Editing a minibinder against a Streptomyces Hpt domain-containing protein

The surface this binder covers is a mostly helical face of an Hpt domain-containing protein from Streptomyces pristinaespiralis. It is rich in leucine and other nonpolar residues, with a tryptophan and some charged side chains among them. The binder has 72 residues, forming two helices joined by an acidic loop.

Target sequence: MTCCCGTRGADPTVRRPPPTVRRPDRAAQRPGTATGPGGSGTRLTLIRPGRRGLMRDIEALLDELRRLPSSRPADAGDLEALLATVRSAAGRWADVLYEIRESARGIAGPRGEAALEVAFRRAEESYVELEIALSDCARNTGR

Starting binder sequence: MLEFLAAFFIAQIDTLLVVLNVLIDNRKNKHSDDDDDDDKDDDKDDDDDLDEIIKKLKQLYKEFIKIIKKLF

Backbone model:
């Protein structure tokens, strides 16, 4: 008899990782712009259960893209609105790639990890280029 | 400007295909082609995430293609 270590009075094992990591407070701390290559990524790491956050971000991106106008912009205002939506989607896409890269760290092998890093950096660069284009477009039209 | 946007989306498609290749290579050691996923959510934490991510990224690829067709 013996193994009555079953005193699970401690409720322990399943304390369910404190859901603290569920607070995606990144919204307040996300620098959005090139935070600099300091590369500290402090709170974006750690959690394996990022599946819901990542999937939700991908769904939000899909929804955003589906809402793009169904035809070419008819005037400069429509073009600026399209660019603004595309910029928003591009930022979310870069966030998605960042999360994918972090989730695959240590799992995808060295070549896979390098490819994901390149993919993320290219998405960041594309976002910056789009932001510049939108800014130029808005200034020239006076919007 | 539409040409700029088309190039932008083409670049994202290229990036997306790279990502898909990496994720699909990671998955190949586990499952055959499974596109029906009723109970994958509570299986292993990693396997379900990967399959669903790949599925959603394929949807995203289709959306990028659609946008390029609208702009062109």
């Amino acid at each position: 008899m013996t193994c009555c270590c079953g005193t699970r009075g401690a409720d322990p094992t399943v304390r369910r990782p404190p859901p603290t990591v569920r607070r995606p407070d990144r919204a307040a701390q996300r620098p959005g712009t090139a935070t600099g290559p300091g590369g500290s990524g402090t709170r974006l790491t750690l959690i394996r259960p990022g599946r819901r956050g990542l999937m939700r971000d991908i769904e939000a991106l899909l929804d955003e893209l589906r809402r793009l106008p169904s035809s070419r912009p008819a005037d400069a205002g429509d073009l600026e609105a399209l660019l603004a939506t595309v910029r928003s989607a591009a930022g979310r896409w870069a966030d998605v790639l960042y999360e994918i890269r972090e989730s695959a760290r240590g799992i995808a092998g060295p070549r896979g990890e390098a490819a994901l890093e390149v993919a993320f950096r290219r998405a960041e660069e594309s976002y910056v280029e789009l932001e510049i284009a939108l800014s130029d477009c808005a200034r020239n039209t006076g919007r | 400007m539409l040409e700029f946007l088309a190039a932008f989306f083409i670049a994202q498609i290229d990036t997306l295909l790279v990502v898909l290749n990496v994720l699909i290579d990671n998955r190949k050691n586990k499952h055959s082609d499974d596109d029906d996923d009723d109970d994958k959510d509570d299986d292993k934490d990693d396997d379900d995430d990967l399959d669903e991510i790949i599925k959603k990224l394929k949807q995203l690829y289709k959306e990028f293609i659609k946008i390029i067709k609208k702009l062109f």

All structures and binding changes described here are computed, and none is confirmed by measurement. Each round edits the parent, meaning the best design so far, and edits carry forward only when they produce a new parent.

1. After D14E and D51E, does binding to the target go down? No, it is predicted to stay level. Both edits lengthen an acidic side chain by one carbon, one in each helix, and neither position has a steady target contact before or after. Elsewhere, binder L57 loses its contact with target I100 at no evident cost.

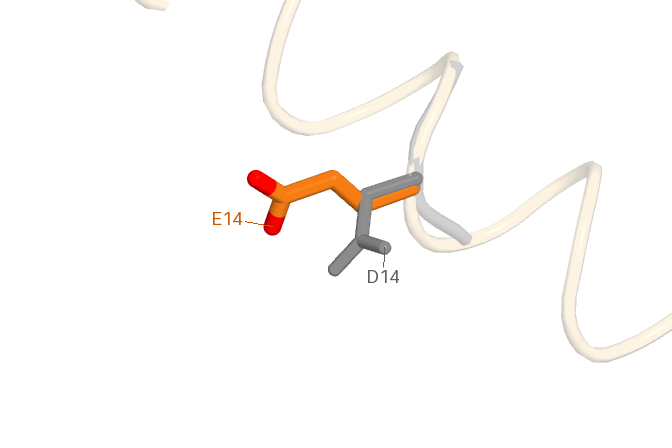
The D14E site, with no target residue near enough to draw; close-ups show the old side chain in gray, the new one in orange and any target residues in blue. Here and below, any dashes link polar atoms that lie close in one sampled model; the text follows the consensus of the predictions, so the two can differ.

2. Does the variant with E52W and F72D show enhanced affinity over the parent? Yes, predicted affinity is enhanced. In the second helix, glutamate 52 touches only target M55, whereas tryptophan spreads across M55, I58 and E59. At the binder's end, D72 gives up a backbone hydrogen bond to target R72. Extra surface buried by the tryptophan is a plausible cause, though neither edit is tested alone. Both enter the new parent.

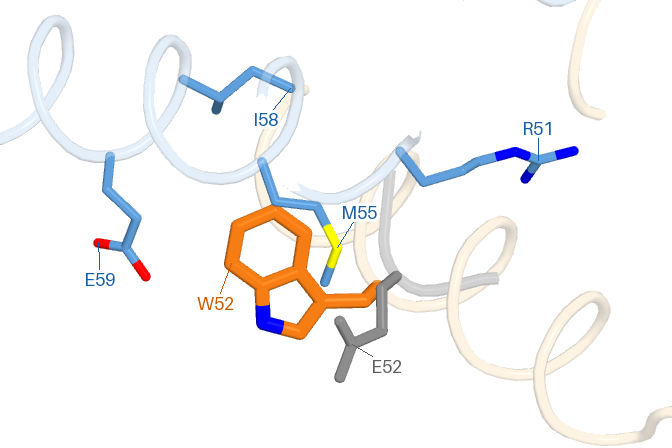
E52W beside target R51, M55, I58 and E59.

3. What is the verdict on L5Y with F8W? Detrimental to predicted binding. In the first helix, tyrosine 5 keeps target L82 and V86 but loses L83. Tryptophan 8 stays against target A90 and L130 and forms a hydrogen bond to S126. Other losses include the hydrogen bond from binder Q59 to target R66. The larger side chains may fit this nonpolar patch poorly, but either could be responsible.

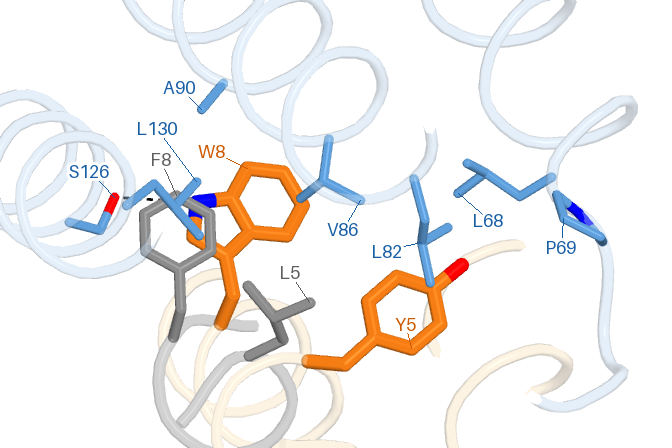
L5Y and F8W among target residues including L82, V86, A90, S126 and L130.

4. Is the version with V19A and E63L a better binder than the parent? No, the prediction puts them on par. Valine 19 in the first helix rests on target I100 and L116, which alanine only grazes. Leucine 63 in the second helix gives up a salt bridge to target R66 but adds contact with L62. The effects may cancel, or both may be small.

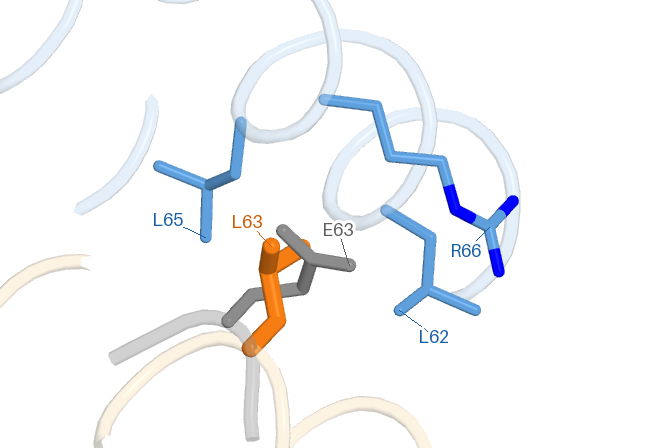
E63L beside target L62, L65 and R66.

5. Does D49M make a better binder, a worse one or an equivalent one? Equivalent, as modelled. The loop aspartate touches target R51 and M55, while methionine keeps only M55. Since this edit stands alone, it suggests that an acid is dispensable here, even near an arginine.

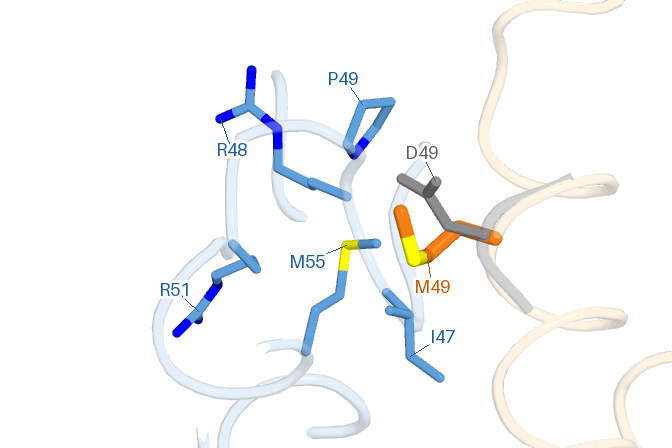
D49M with target I47, R48, P49, R51 and M55.

6. What do N26I and D47F do to binding? They are predicted to enhance it. Asparagine 26 in the first helix hardly reaches target I107 and A108, whereas isoleucine settles against both, matching nonpolar with nonpolar. Loop position 47 has no steady contact on either side of this comparison. That points toward N26I without isolating it, and both edits join the new parent.

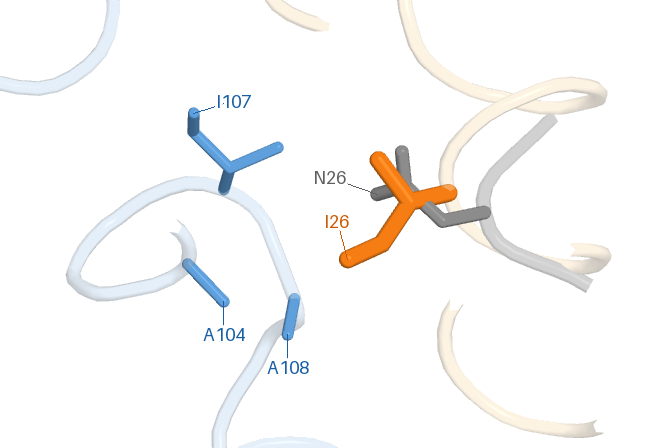
N26I beside target A104, I107 and A108.

7. After L5K and D34N, does binding go down? Yes, predicted binding drops. Leucine 5 lies against target L82 and L83, while lysine contacts L82 and V86. Loop position 34 has no steady contact either way. A charge among nonpolar residues is a likely cost, and together with round 3 this suggests that the site prefers leucine to longer side chains with polar tips.

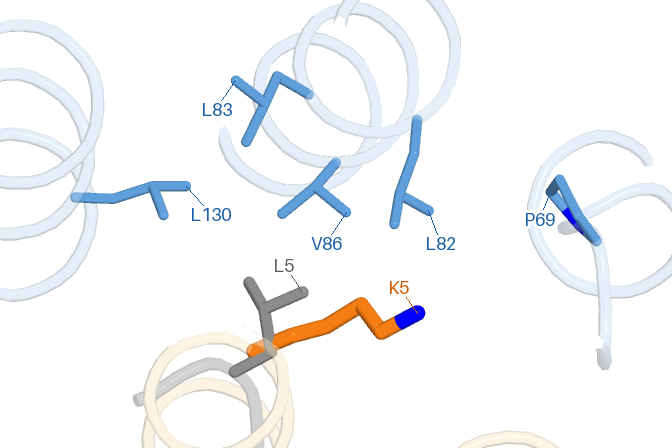
L5K with target P69, L82, L83, V86 and L130.

8. Does the M1W variant show enhanced affinity over the parent? No, computed affinity is diminished. Tryptophan at the binder's first position keeps methionine's contacts with target L83 and A133 and adds L134 and C137. Those additions do not explain the decline, though bulk may be awkward at this end of the chain.

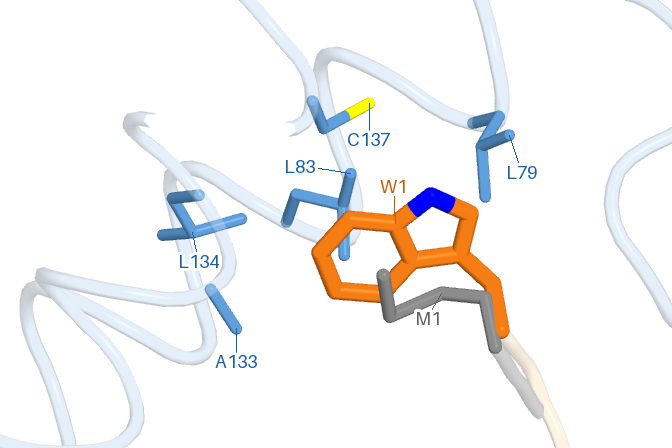
M1W with target L79, L83, A133, L134 and C137.

9. What is the verdict on Q12D with W52Q? Detrimental, according to the prediction. Glutamine 12 in the first helix lies against target W93 and hydrogen-bonds to both W93 and S126. The shorter, charged aspartate retains only the bond to W93. Meanwhile, glutamine 52 keeps target M55 but loses I58 and E59. Both sites lose contact, so this round cannot assign the blame.

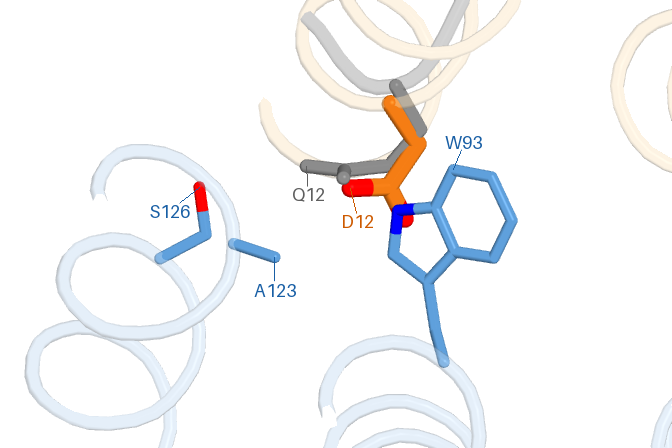
Q12D beside target W93, A123 and S126.

10. Is the version with L2Y and W52Y a better binder than the parent? No, they are expected to be on par. Tyrosine 2 rests on target P73 just as leucine does. Tyrosine 52 keeps target M55, loses I58 and hydrogen-bonds to E59, so a polar contact may make up for the smaller ring.

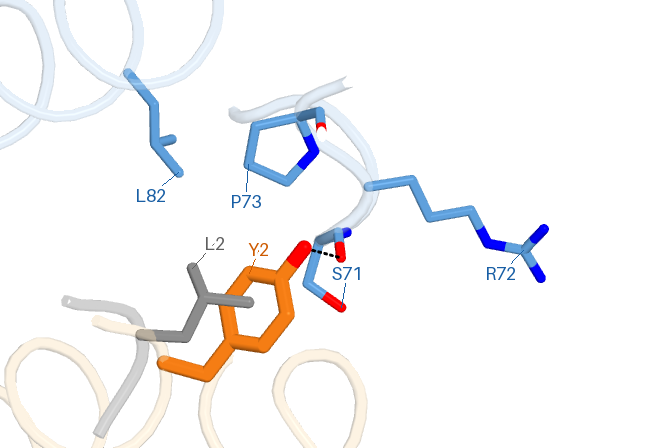
L2Y with target S71, R72, P73 and L82.

11. Do F8D and Q59M make a better, worse or equivalent binder? Equivalent in the prediction. Aspartate 8 trades phenylalanine's packing against target V86, A90, S126 and L130 for a hydrogen bond to S126, and binder Q12 loses its own bond to that serine. Methionine 59 only brushes target L62, where glutamine makes firmer contact. The contacts do not explain why these losses are tolerated.

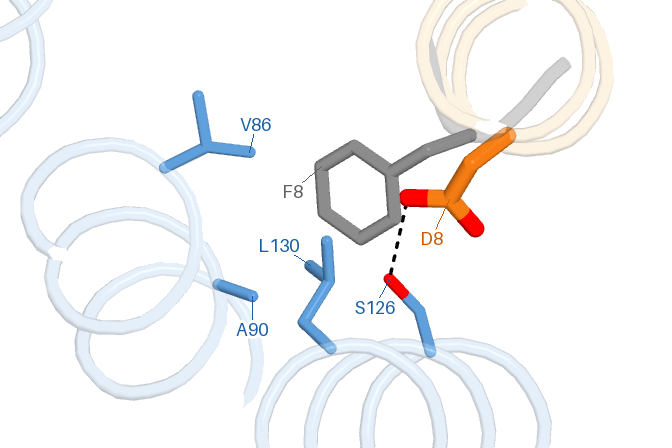
F8D among target V86, A90, S126 and L130.

12. What does M1S do to binding? It enhances predicted binding and gives a new parent. Serine abandons methionine's contacts with target L83 and A133 and only skims L79. With tryptophan worse and serine better, each tested alone, a reasonable inference is that this terminus suits a small polar residue more than a bulky nonpolar one.

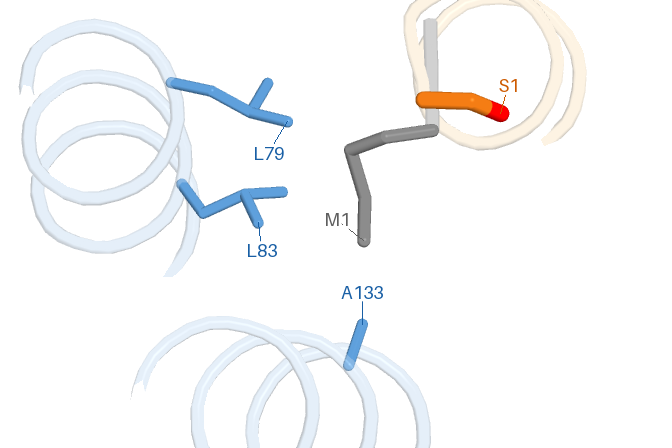
M1S with target L79, L83 and A133.

13. After K56L and K70Q, does binding go down? No, it stays level in the model. In the second helix, leucine 56 keeps lysine's contact with target I58 and adds M55 and E59. Glutamine 70 settles onto target S70, which lysine scarcely reaches. The wider contact brings no clear benefit.

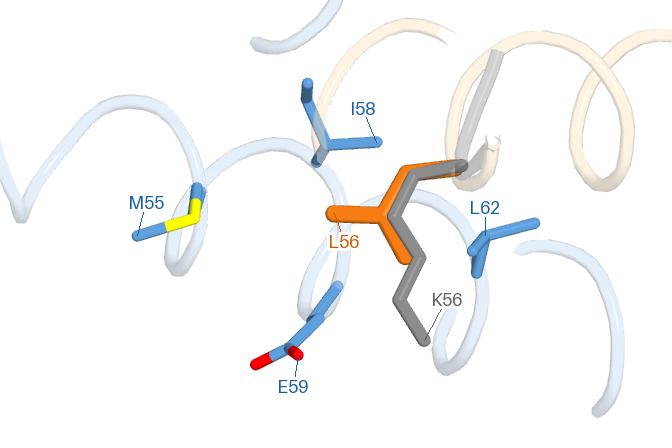
K56L beside target M55, I58, E59 and L62.

14. Does K56L alone show enhanced affinity over the parent? No, predicted affinity is comparable. Leucine again spans target M55, I58 and E59, and this time the binder shifts on the target. It therefore seems unlikely that K70Q masks a gain in round 13.

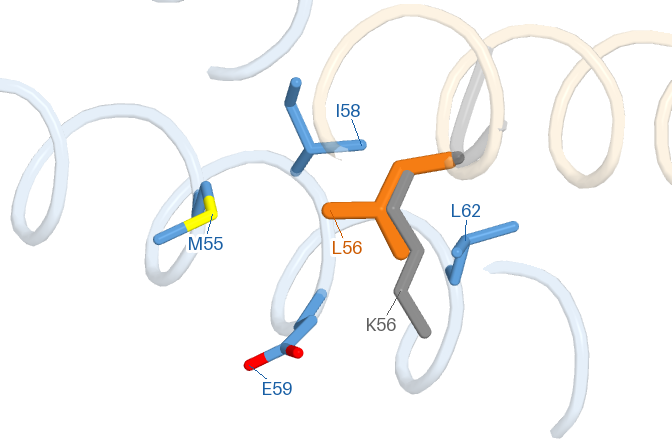
K56L with target M55, I58, E59 and L62, the old binder overlaid on the new pose.

15. What is the verdict on Q59E with K70Q? Neutral for predicted binding. Glutamate 59 keeps the contact with target L62 and adds a salt bridge to R66, while glutamine 70 again meets target S70. Pairing charges means stripping water from both, which may offset their attraction.

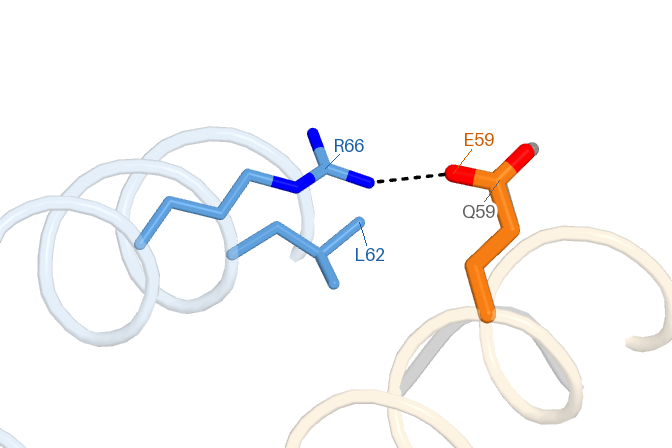
Q59E beside target L62 and R66.

16. Is the version with W52K and K70Q a better binder than the parent? No, they are computed to be on par. Lysine 52 keeps target M55 but loses E59, and glutamine 70 rests on target S70. Binder K56 picks up target M55 and E59, perhaps compensating. It does the same in round 9, which casts suspicion on Q12D for that decline. Tryptophan 52 appears replaceable, so any benefit it brings in round 2 may partly reflect removing an acid near target E59.

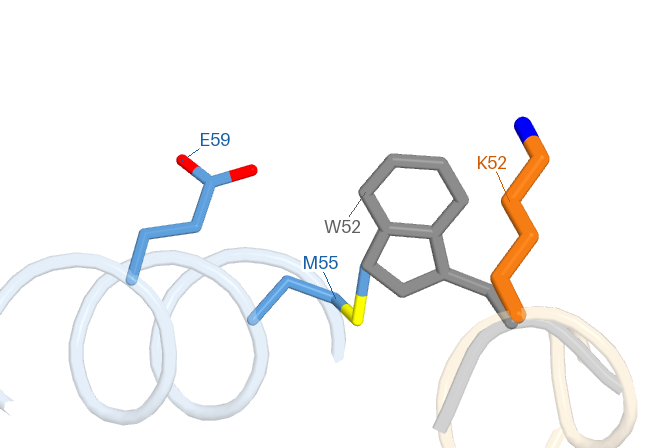
W52K beside target M55 and E59.

17. Do L16I and F64I make a better, worse or equivalent binder? Equivalent, by prediction. Binder position 16 still lies against target W93, and position 64 against target L65. Isoleucine keeps both sites nonpolar, which seems to be enough.

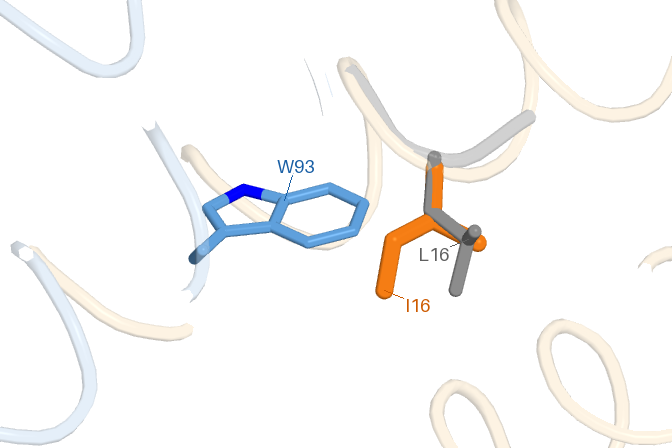
L16I beside target W93.

18. What does A11T do to binding? It leaves predicted binding about the same. Alanine 11 in the first helix has no steady target contact, and threonine only grazes target R122 and S126, probably too lightly to matter.

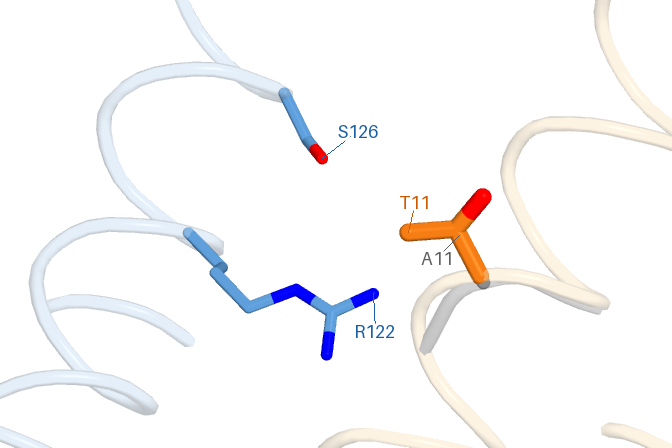
A11T with target R122 and S126.

19. After D36R, does binding go down? No, it is expected to stay level. The edit reverses a charge in the binder's acidic loop, but neither side chain makes lasting contact with the target.

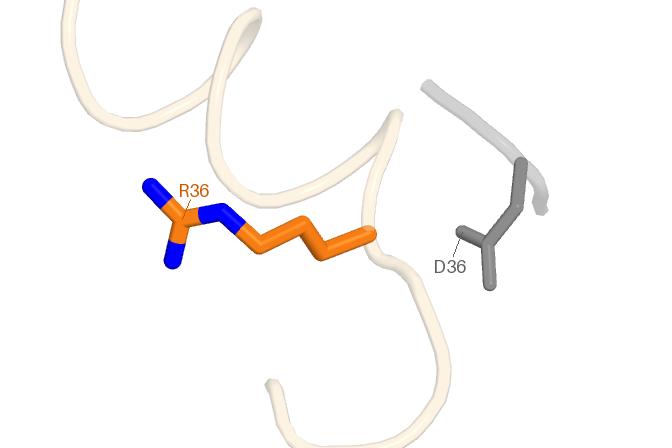
D36R, with the old binder overlaid on the new pose and no target residue near enough to draw.

The best design overall comes from round 12 and carries M1S, N26I, D47F, E52W and F72D. It is predicted to bind far better than the starting design, and its interface is modelled with confidence. In this complex binder F47 lies against target S103 and A104, so it may contribute more than round 6 suggests.

Final binder sequence: SLEFLAAFFIAQIDTLLVVLNVLIDIRKNKHSDDDDDDDKDDDKDDFDDLDWIIKKLKQLYKEFIKIIKKLD

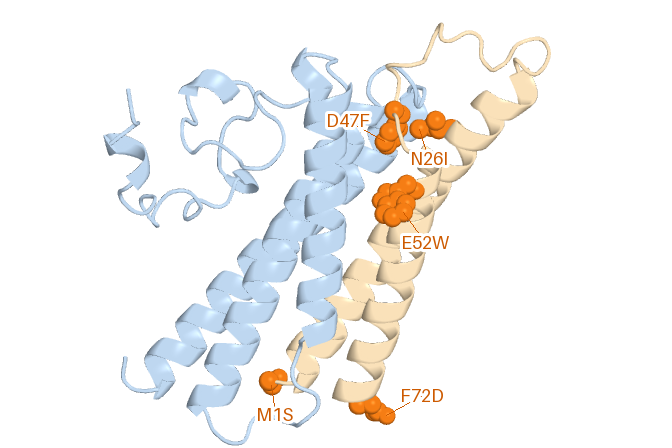
The final complex, with the target in pale blue, the binder in pale orange and side chains that differ from the start as orange spheres.

The predictions favor two helices that present mostly nonpolar faces to this target. On the first, they favor leucine at binder position 5 against target L82, L83 and V86, glutamine at 12 by target W93 and S126, and isoleucine at 26 against target I107 and A108. On the second, tryptophan at 52 covers target M55, with tyrosine or lysine also tolerated. All of these preferences are inferred from paired edits. Binder positions 16 and 64 accept another nonpolar side chain, while binder F4, F9, V22, L23, I53, L60 and I67 add packing that no round tests.

The clearest evidence from single edits favors a small polar residue over a bulky one at position 1. The predictions also argue against lysine or tyrosine at 5 and probably aspartate at 12. They show little reward for adding a salt bridge to target R66, or for the edits tried at binder positions 14, 36 and 51, which make no steady contact with the target.